The target is a DUF4192 family protein from Promicromonosporaceae.

Target sequence: MSGIVPNQPLADDAALLAFASFLHDGVPPRWRTLWFVMLDGERRALPVIVPLDHVPDEPDVRTVNELGHAWHAMLHGEPGASILLMLERPGSADASFEDHAWGVALRAAAAEQDLAVAGFFLATADGVVALTPD

Starting minibinder sequence: MRVARVRDLRTGRVEEVPIDDLPPEVRRAYEEAKEYIIELIRELGKEDIPLRIFVILPETGLLYQFEMKVN

All structures and binding outcomes here are computed predictions, not measurements.

Would E59M/L63I likely compromise the binder's hold on the target?

Unlikely; the predicted hold stays about the same. Binder position 63 rests against target F22 with either side chain, and loop position 59 gives up only a glancing contact with target N7. The starting design remains the parent sequence, the best so far and the basis for comparison.

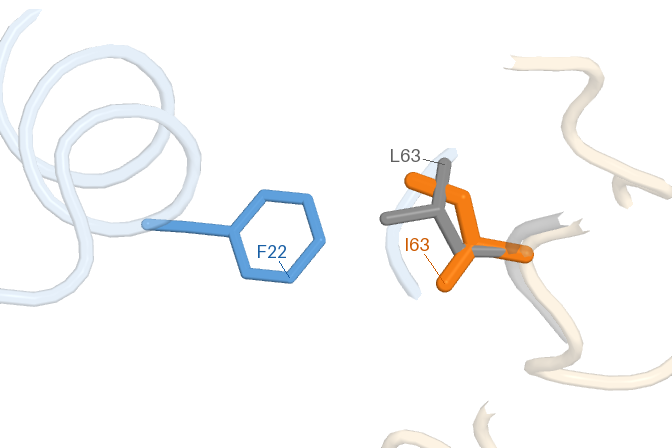
L63I beside target F22, with the old side chain gray, the new one orange and the target blue. Throughout, dashed lines are the polar contacts of just the one model drawn; some don't hold up in repeat predictions, and the text doesn't count them.

Would the K46L/I49L variant hurt the binder's grip?

No, binding should hold steady, and the parent sequence stays. Binder L46 loses the lysine's hydrogen bond to the backbone of target H54, while binder L49 leans on that histidine as the isoleucine does. The hydrogen bond appears dispensable here.

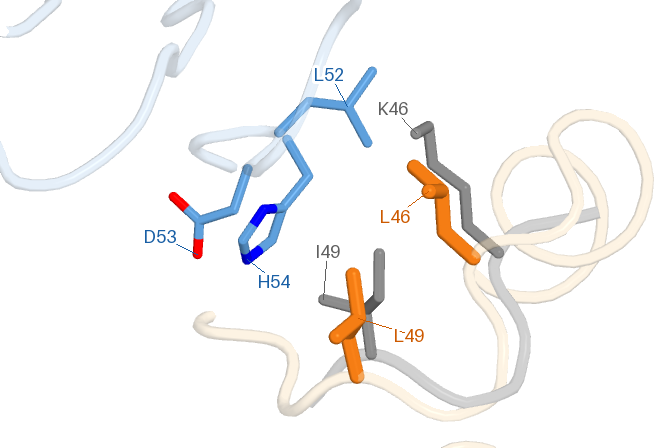
K46L/I49L near target L52, D53 and H54.

Where does A33M/I37L stand relative to the parent sequence in binding the target?

Ahead of it in the prediction, so both mutations are carried forward. In the binder's first helix, A33 reaches only target V48, whereas the longer M33 also reaches target M74. Binder L37 keeps the contacts with target V50 and M74. Fuller coverage of this hydrophobic patch may explain the gain, though neither mutation is tested alone.

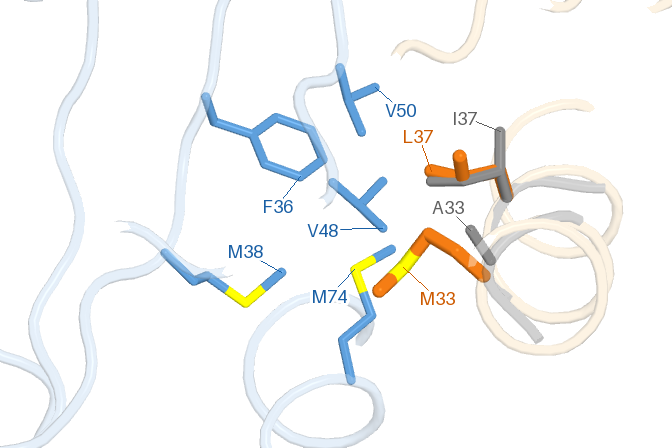
A33M/I37L with target V48, V50 and M74.

Does L44Q/I49T give the binder better affinity than the parent sequence has?

No, predicted affinity is far poorer, and the variant is dropped. In the parent sequence, helix residue L44 sits against target T63 and E66, and loop residue I49 against target H54. Both become polar, which may remove useful nonpolar packing, but the variant cannot be placed reliably on the target, so its contacts are unknown.

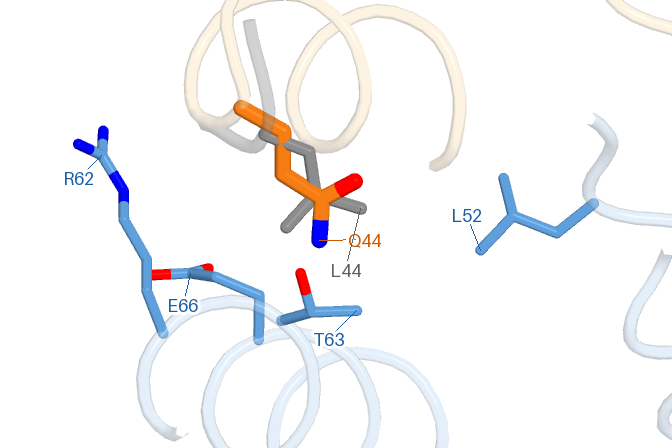
L44Q with target L52, R62, T63 and E66.

Does K34A/P58D weaken or strengthen the binder's grip?

It weakens the modelled grip and is set aside. Binder position 34 has no lasting target contact either way. In the binder loop, D58 touches target P6 as well as N7, but binder I56 loses target V5 and binder K46 loses its hydrogen bond. Replacing the rigid proline may loosen the loop.

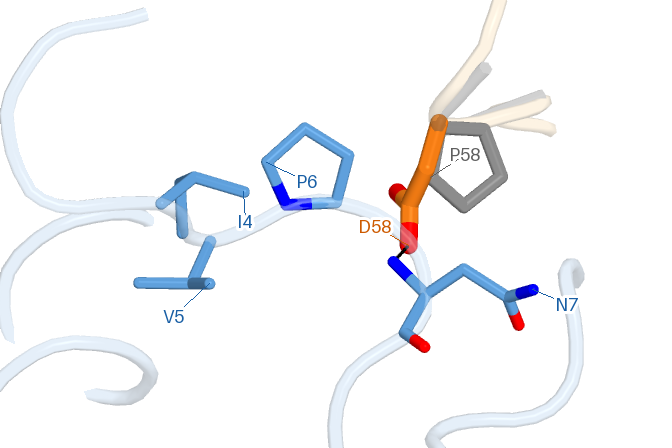
P58D beside target I4, V5, P6 and N7.

What verdict would you give L37S/I56L for binding the target?

Very unfavourable; predicted binding falls steeply, and the parent sequence stays. The binder's small, polar S37 only grazes target V50 and M74, which leucine covers. Binder L56 keeps the backbone hydrogen bond to target P47 but trades target V5 and F22 for F19. Uncovering the hydrophobic patch is a plausible cause, although the two effects are not separated.

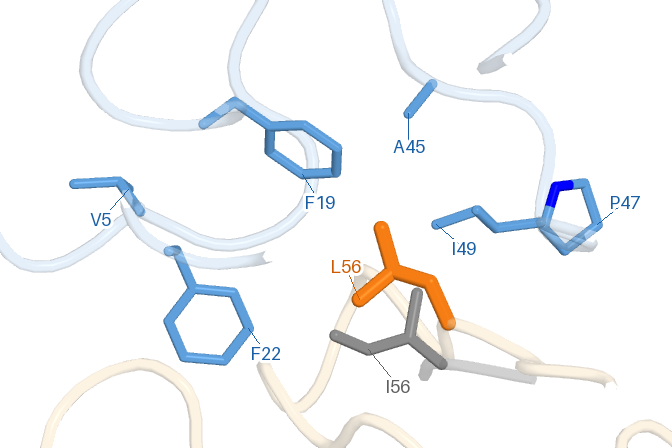
I56L among target V5, F19, F22 and P47.

Would L44K/I56V likely compromise the binder's hold?

Yes, it is predicted to do so severely, and it is not kept. Binder K44 forms a salt bridge with target E66 in place of leucine's packing, and the shorter binder V56 loses target V5 and F22. The binder shifts, with its M33 and Y36 both leaving target M74. The new charge pair seems unable to make up for the lost packing.

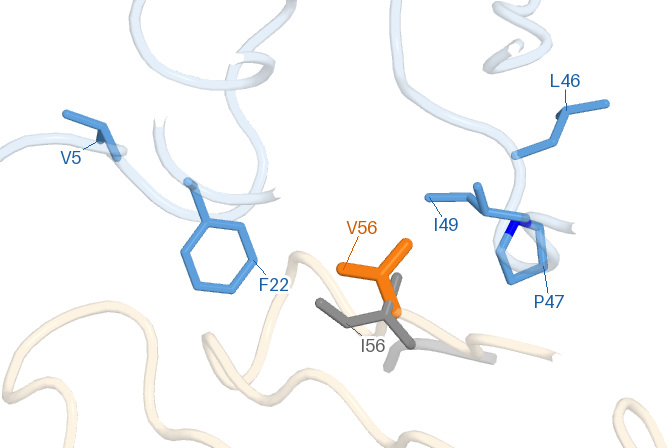
I56V among target V5, F22, P47 and I49.

Would the R7Q/L44H variant hurt the binder's grip?

Yes, it is expected to weaken binding greatly, so the parent sequence stands. The mutations replace binder R7, which hydrogen-bonds to the backbone of target M1, and binder L44, which lies against target T63 and E66. No dependable bound arrangement emerges, so there are no new contacts to explain the loss.

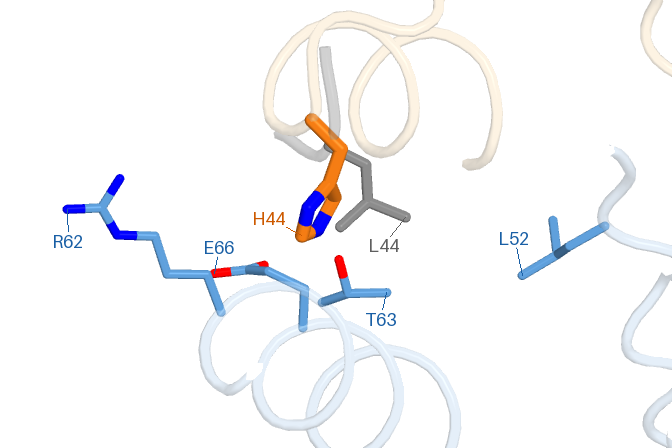
L44H with target L52, R62, T63 and E66.

Where does Y36Q/K46N stand relative to the parent sequence?

Level with it in computed binding, so nothing is carried forward. Binder Q36 loses tyrosine's hydrogen bond to target H76 but still lies along target A73 and M74 and adds A70. Binder N46 lets go of target H54. Neither hydrogen bond looks essential.

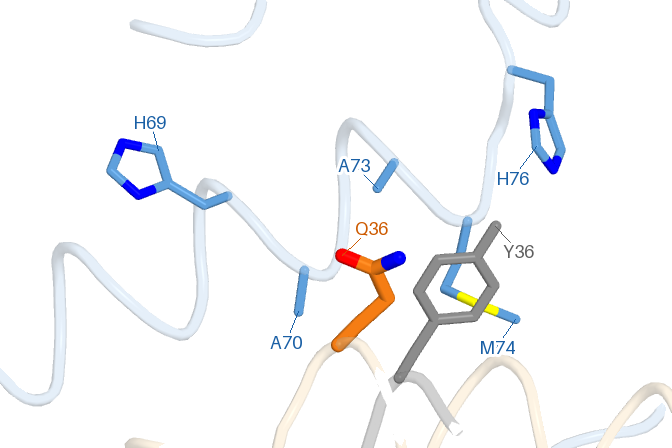
Y36Q beside target A70, A73, M74 and H76.

Does L9I/L44F give the binder better affinity than the parent sequence has?

No, modelled affinity is much poorer, and the variant is discarded. Binder I9 keeps target F22 and swaps target G3 for I4. Binder F44 retains target E66 but loses T63, while nearby binder L40 loses target E66 and L67. The ring may fit this site poorly, suggesting that hydrophobicity alone is not enough.

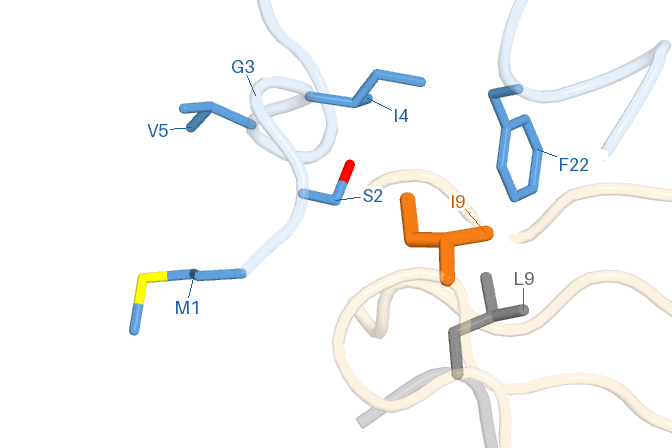
L9I near target G3, I4 and F22.

Does L44D/I49Q weaken or strengthen the binder's grip?

It greatly weakens the predicted grip and is not adopted. Binder Q49 still meets target H54, but binder D44 replaces leucine's packing with a negative charge near target E66. The binder moves, and its Y36 and L37 lose target M74. Repulsion probably adds to the cost of removing the leucine.

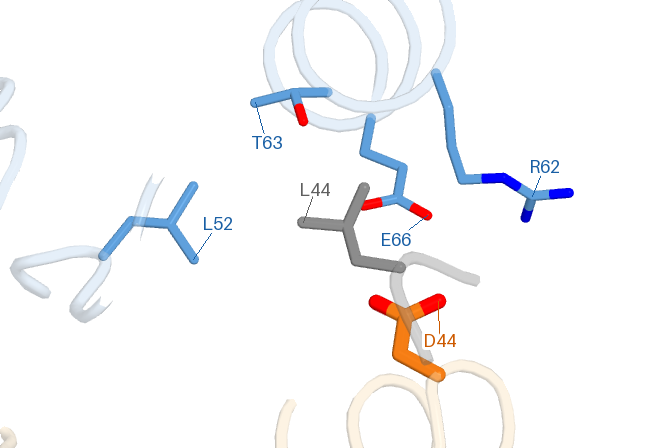
L44D with target L52, R62, T63 and E66.

What verdict would you give E43W/F54Y for binding the target?

Unfavourable; computed binding goes down, and the parent sequence is retained. Binder W43 removes a like-charge pairing with target E66, but also the salt bridge and backbone hydrogen bond with target R62. On the binder's third strand, Y54 keeps target W35 and P51, loses M1 and adds packing against target I49. Losing the link to target R62 may matter, but either mutation could be responsible.

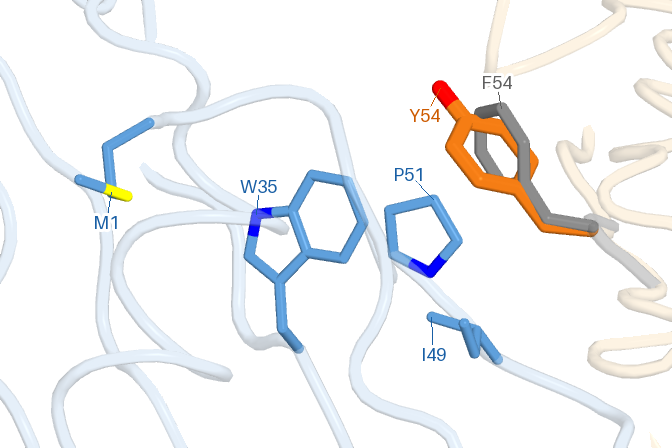
F54Y among target M1, W35, I49 and P51.

Would L9Y/I56Q likely compromise the binder's hold?

Unlikely; the modelled hold is about the same, and the parent sequence stays. Binder Y9 keeps target F22 but loses G3. Binder Q56 gives up packing against target V5, F22 and P47, yet preserves the backbone hydrogen bond to P47. That side-chain packing appears expendable, unless the tyrosine compensates.

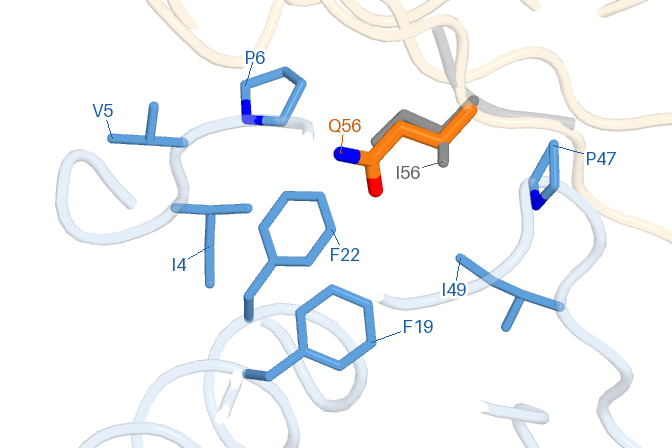
I56Q among target V5, F19, F22 and P47.

Would the V3S/M33Q variant hurt the binder's grip?

No, it is predicted to improve it, and it becomes the parent sequence. Binder Q33 retains methionine's contacts with target V48 and M74 and adds a hydrogen bond to the M74 backbone. Glutamine offers similar reach with a polar tip, which may suit this spot. Binder position 3 makes no stable target contact, though an indirect contribution cannot be excluded.

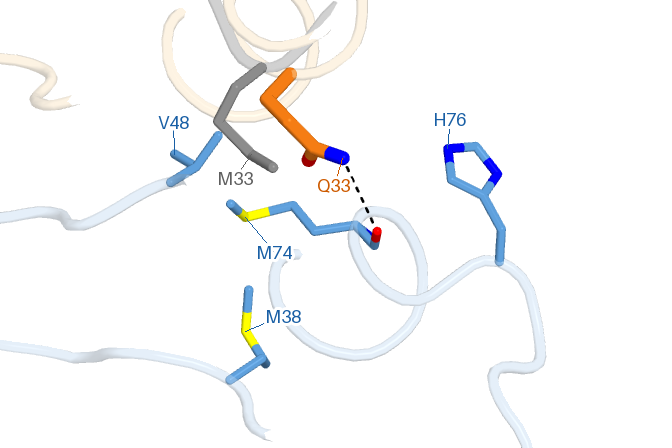
M33Q with target M38, V48, M74 and H76.

Where does I49L/F54I stand relative to the parent sequence?

Ahead in predicted binding, making it the new parent sequence. Binder L49 still meets target H54. Binder I54 loses target M1 but keeps target W35, I49 and P51, including the backbone pairing with I49. Elsewhere, binder E59 gains hydrogen bonds to target V5 and N7, and binder R10 reaches target G3. A β-branched isoleucine may suit the strand, but the local contacts do not explain the gain or assign it to one mutation.

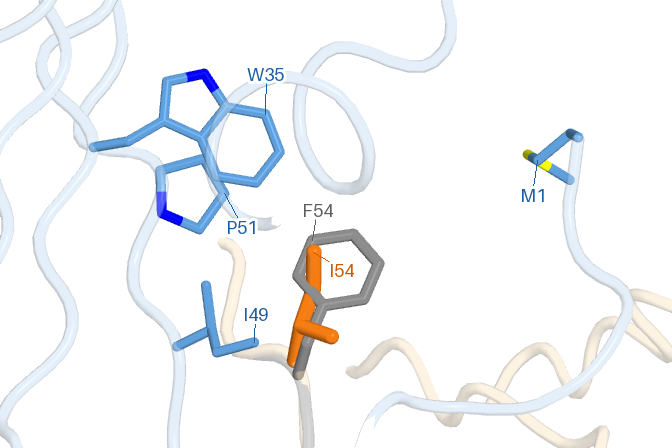
F54I among target M1, W35, I49 and P51.

Does A29I/G61N give the binder better affinity than the parent sequence has?

No, expected affinity is about equal, and neither mutation is kept. Binder I29 turns alanine's faint contact with target P47 into firmer packing, while binder position 61 only brushes target G3 and I4 either way. Binder Q33 loses its hydrogen bond to target M74, possibly cancelling any benefit.

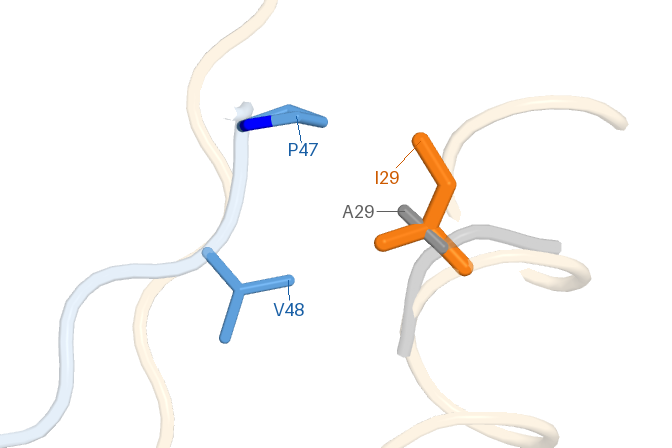
A29I beside target P47 and V48.

Does V55R/I56Y weaken or strengthen the binder's grip?

It weakens the computed grip, so the parent sequence stands. Binder R55 presses on target P47, which valine only skims, and binder Y56 gains target F19 and A45 while losing V5. The binder shifts, parting its Q33 from target M74 and its R10 from target G3. The two larger side chains may gain local contacts at the expense of the overall fit.

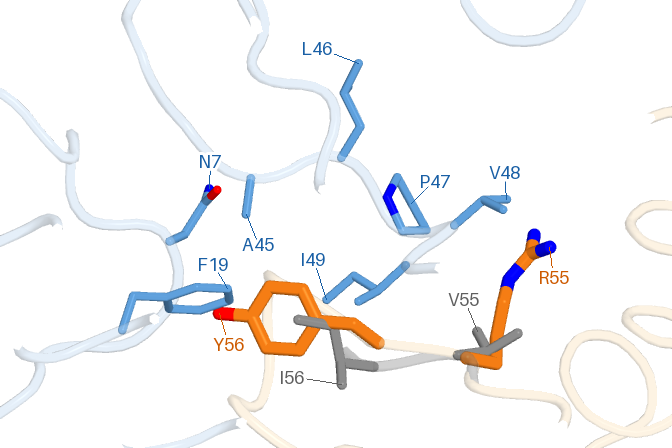
V55R/I56Y with target F19, A45, P47, V48 and I49.

The best design overall carries V3S/A33Q/I37L/I49L/F54I and is predicted to bind far better than the start, with a confidently modelled interface.

Its sequence: MRSARVRDLRTGRVEEVPIDDLPPEVRRAYEEQKEYLIELIRELGKEDLPLRIIVILPETGLLYQFEMKVN

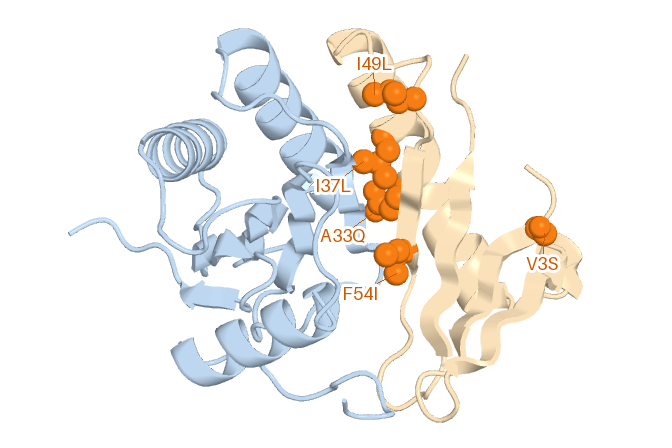
The final complex, with the target pale blue, the binder pale orange and side chains that differ from the start as orange spheres.

The predictions favour a binder that lays both a helix and a strand against this target. On the helix, they favour leucine at 44 against target T63 and E66, leucine at 37 over target V50 and M74, and a long side chain at 33, with glutamine able to both pack and hydrogen-bond at target M74. Binder L40 and E43 complete this face, meeting target L67 and R62 respectively.

Along the strand and its neighbouring loops, the favoured design has isoleucine at 54 against target W35 and P51, leucine at 49 against target H54, and R52 paired with target D53. Backbone hydrogen bonds join binder positions 54, 56 and 59 to target I49, P47 and V5. Binder positions 9, 36, 46 and 63 appear to tolerate some change.

Above all, the predictions disfavour replacing binder L44: every variant with a polar, charged or aromatic residue there fares far worse, although each carries a second mutation. With less certainty, they also argue against a small polar residue at binder position 37, aspartate in place of P58, and the bulky pairs E43W/F54Y and V55R/I56Y.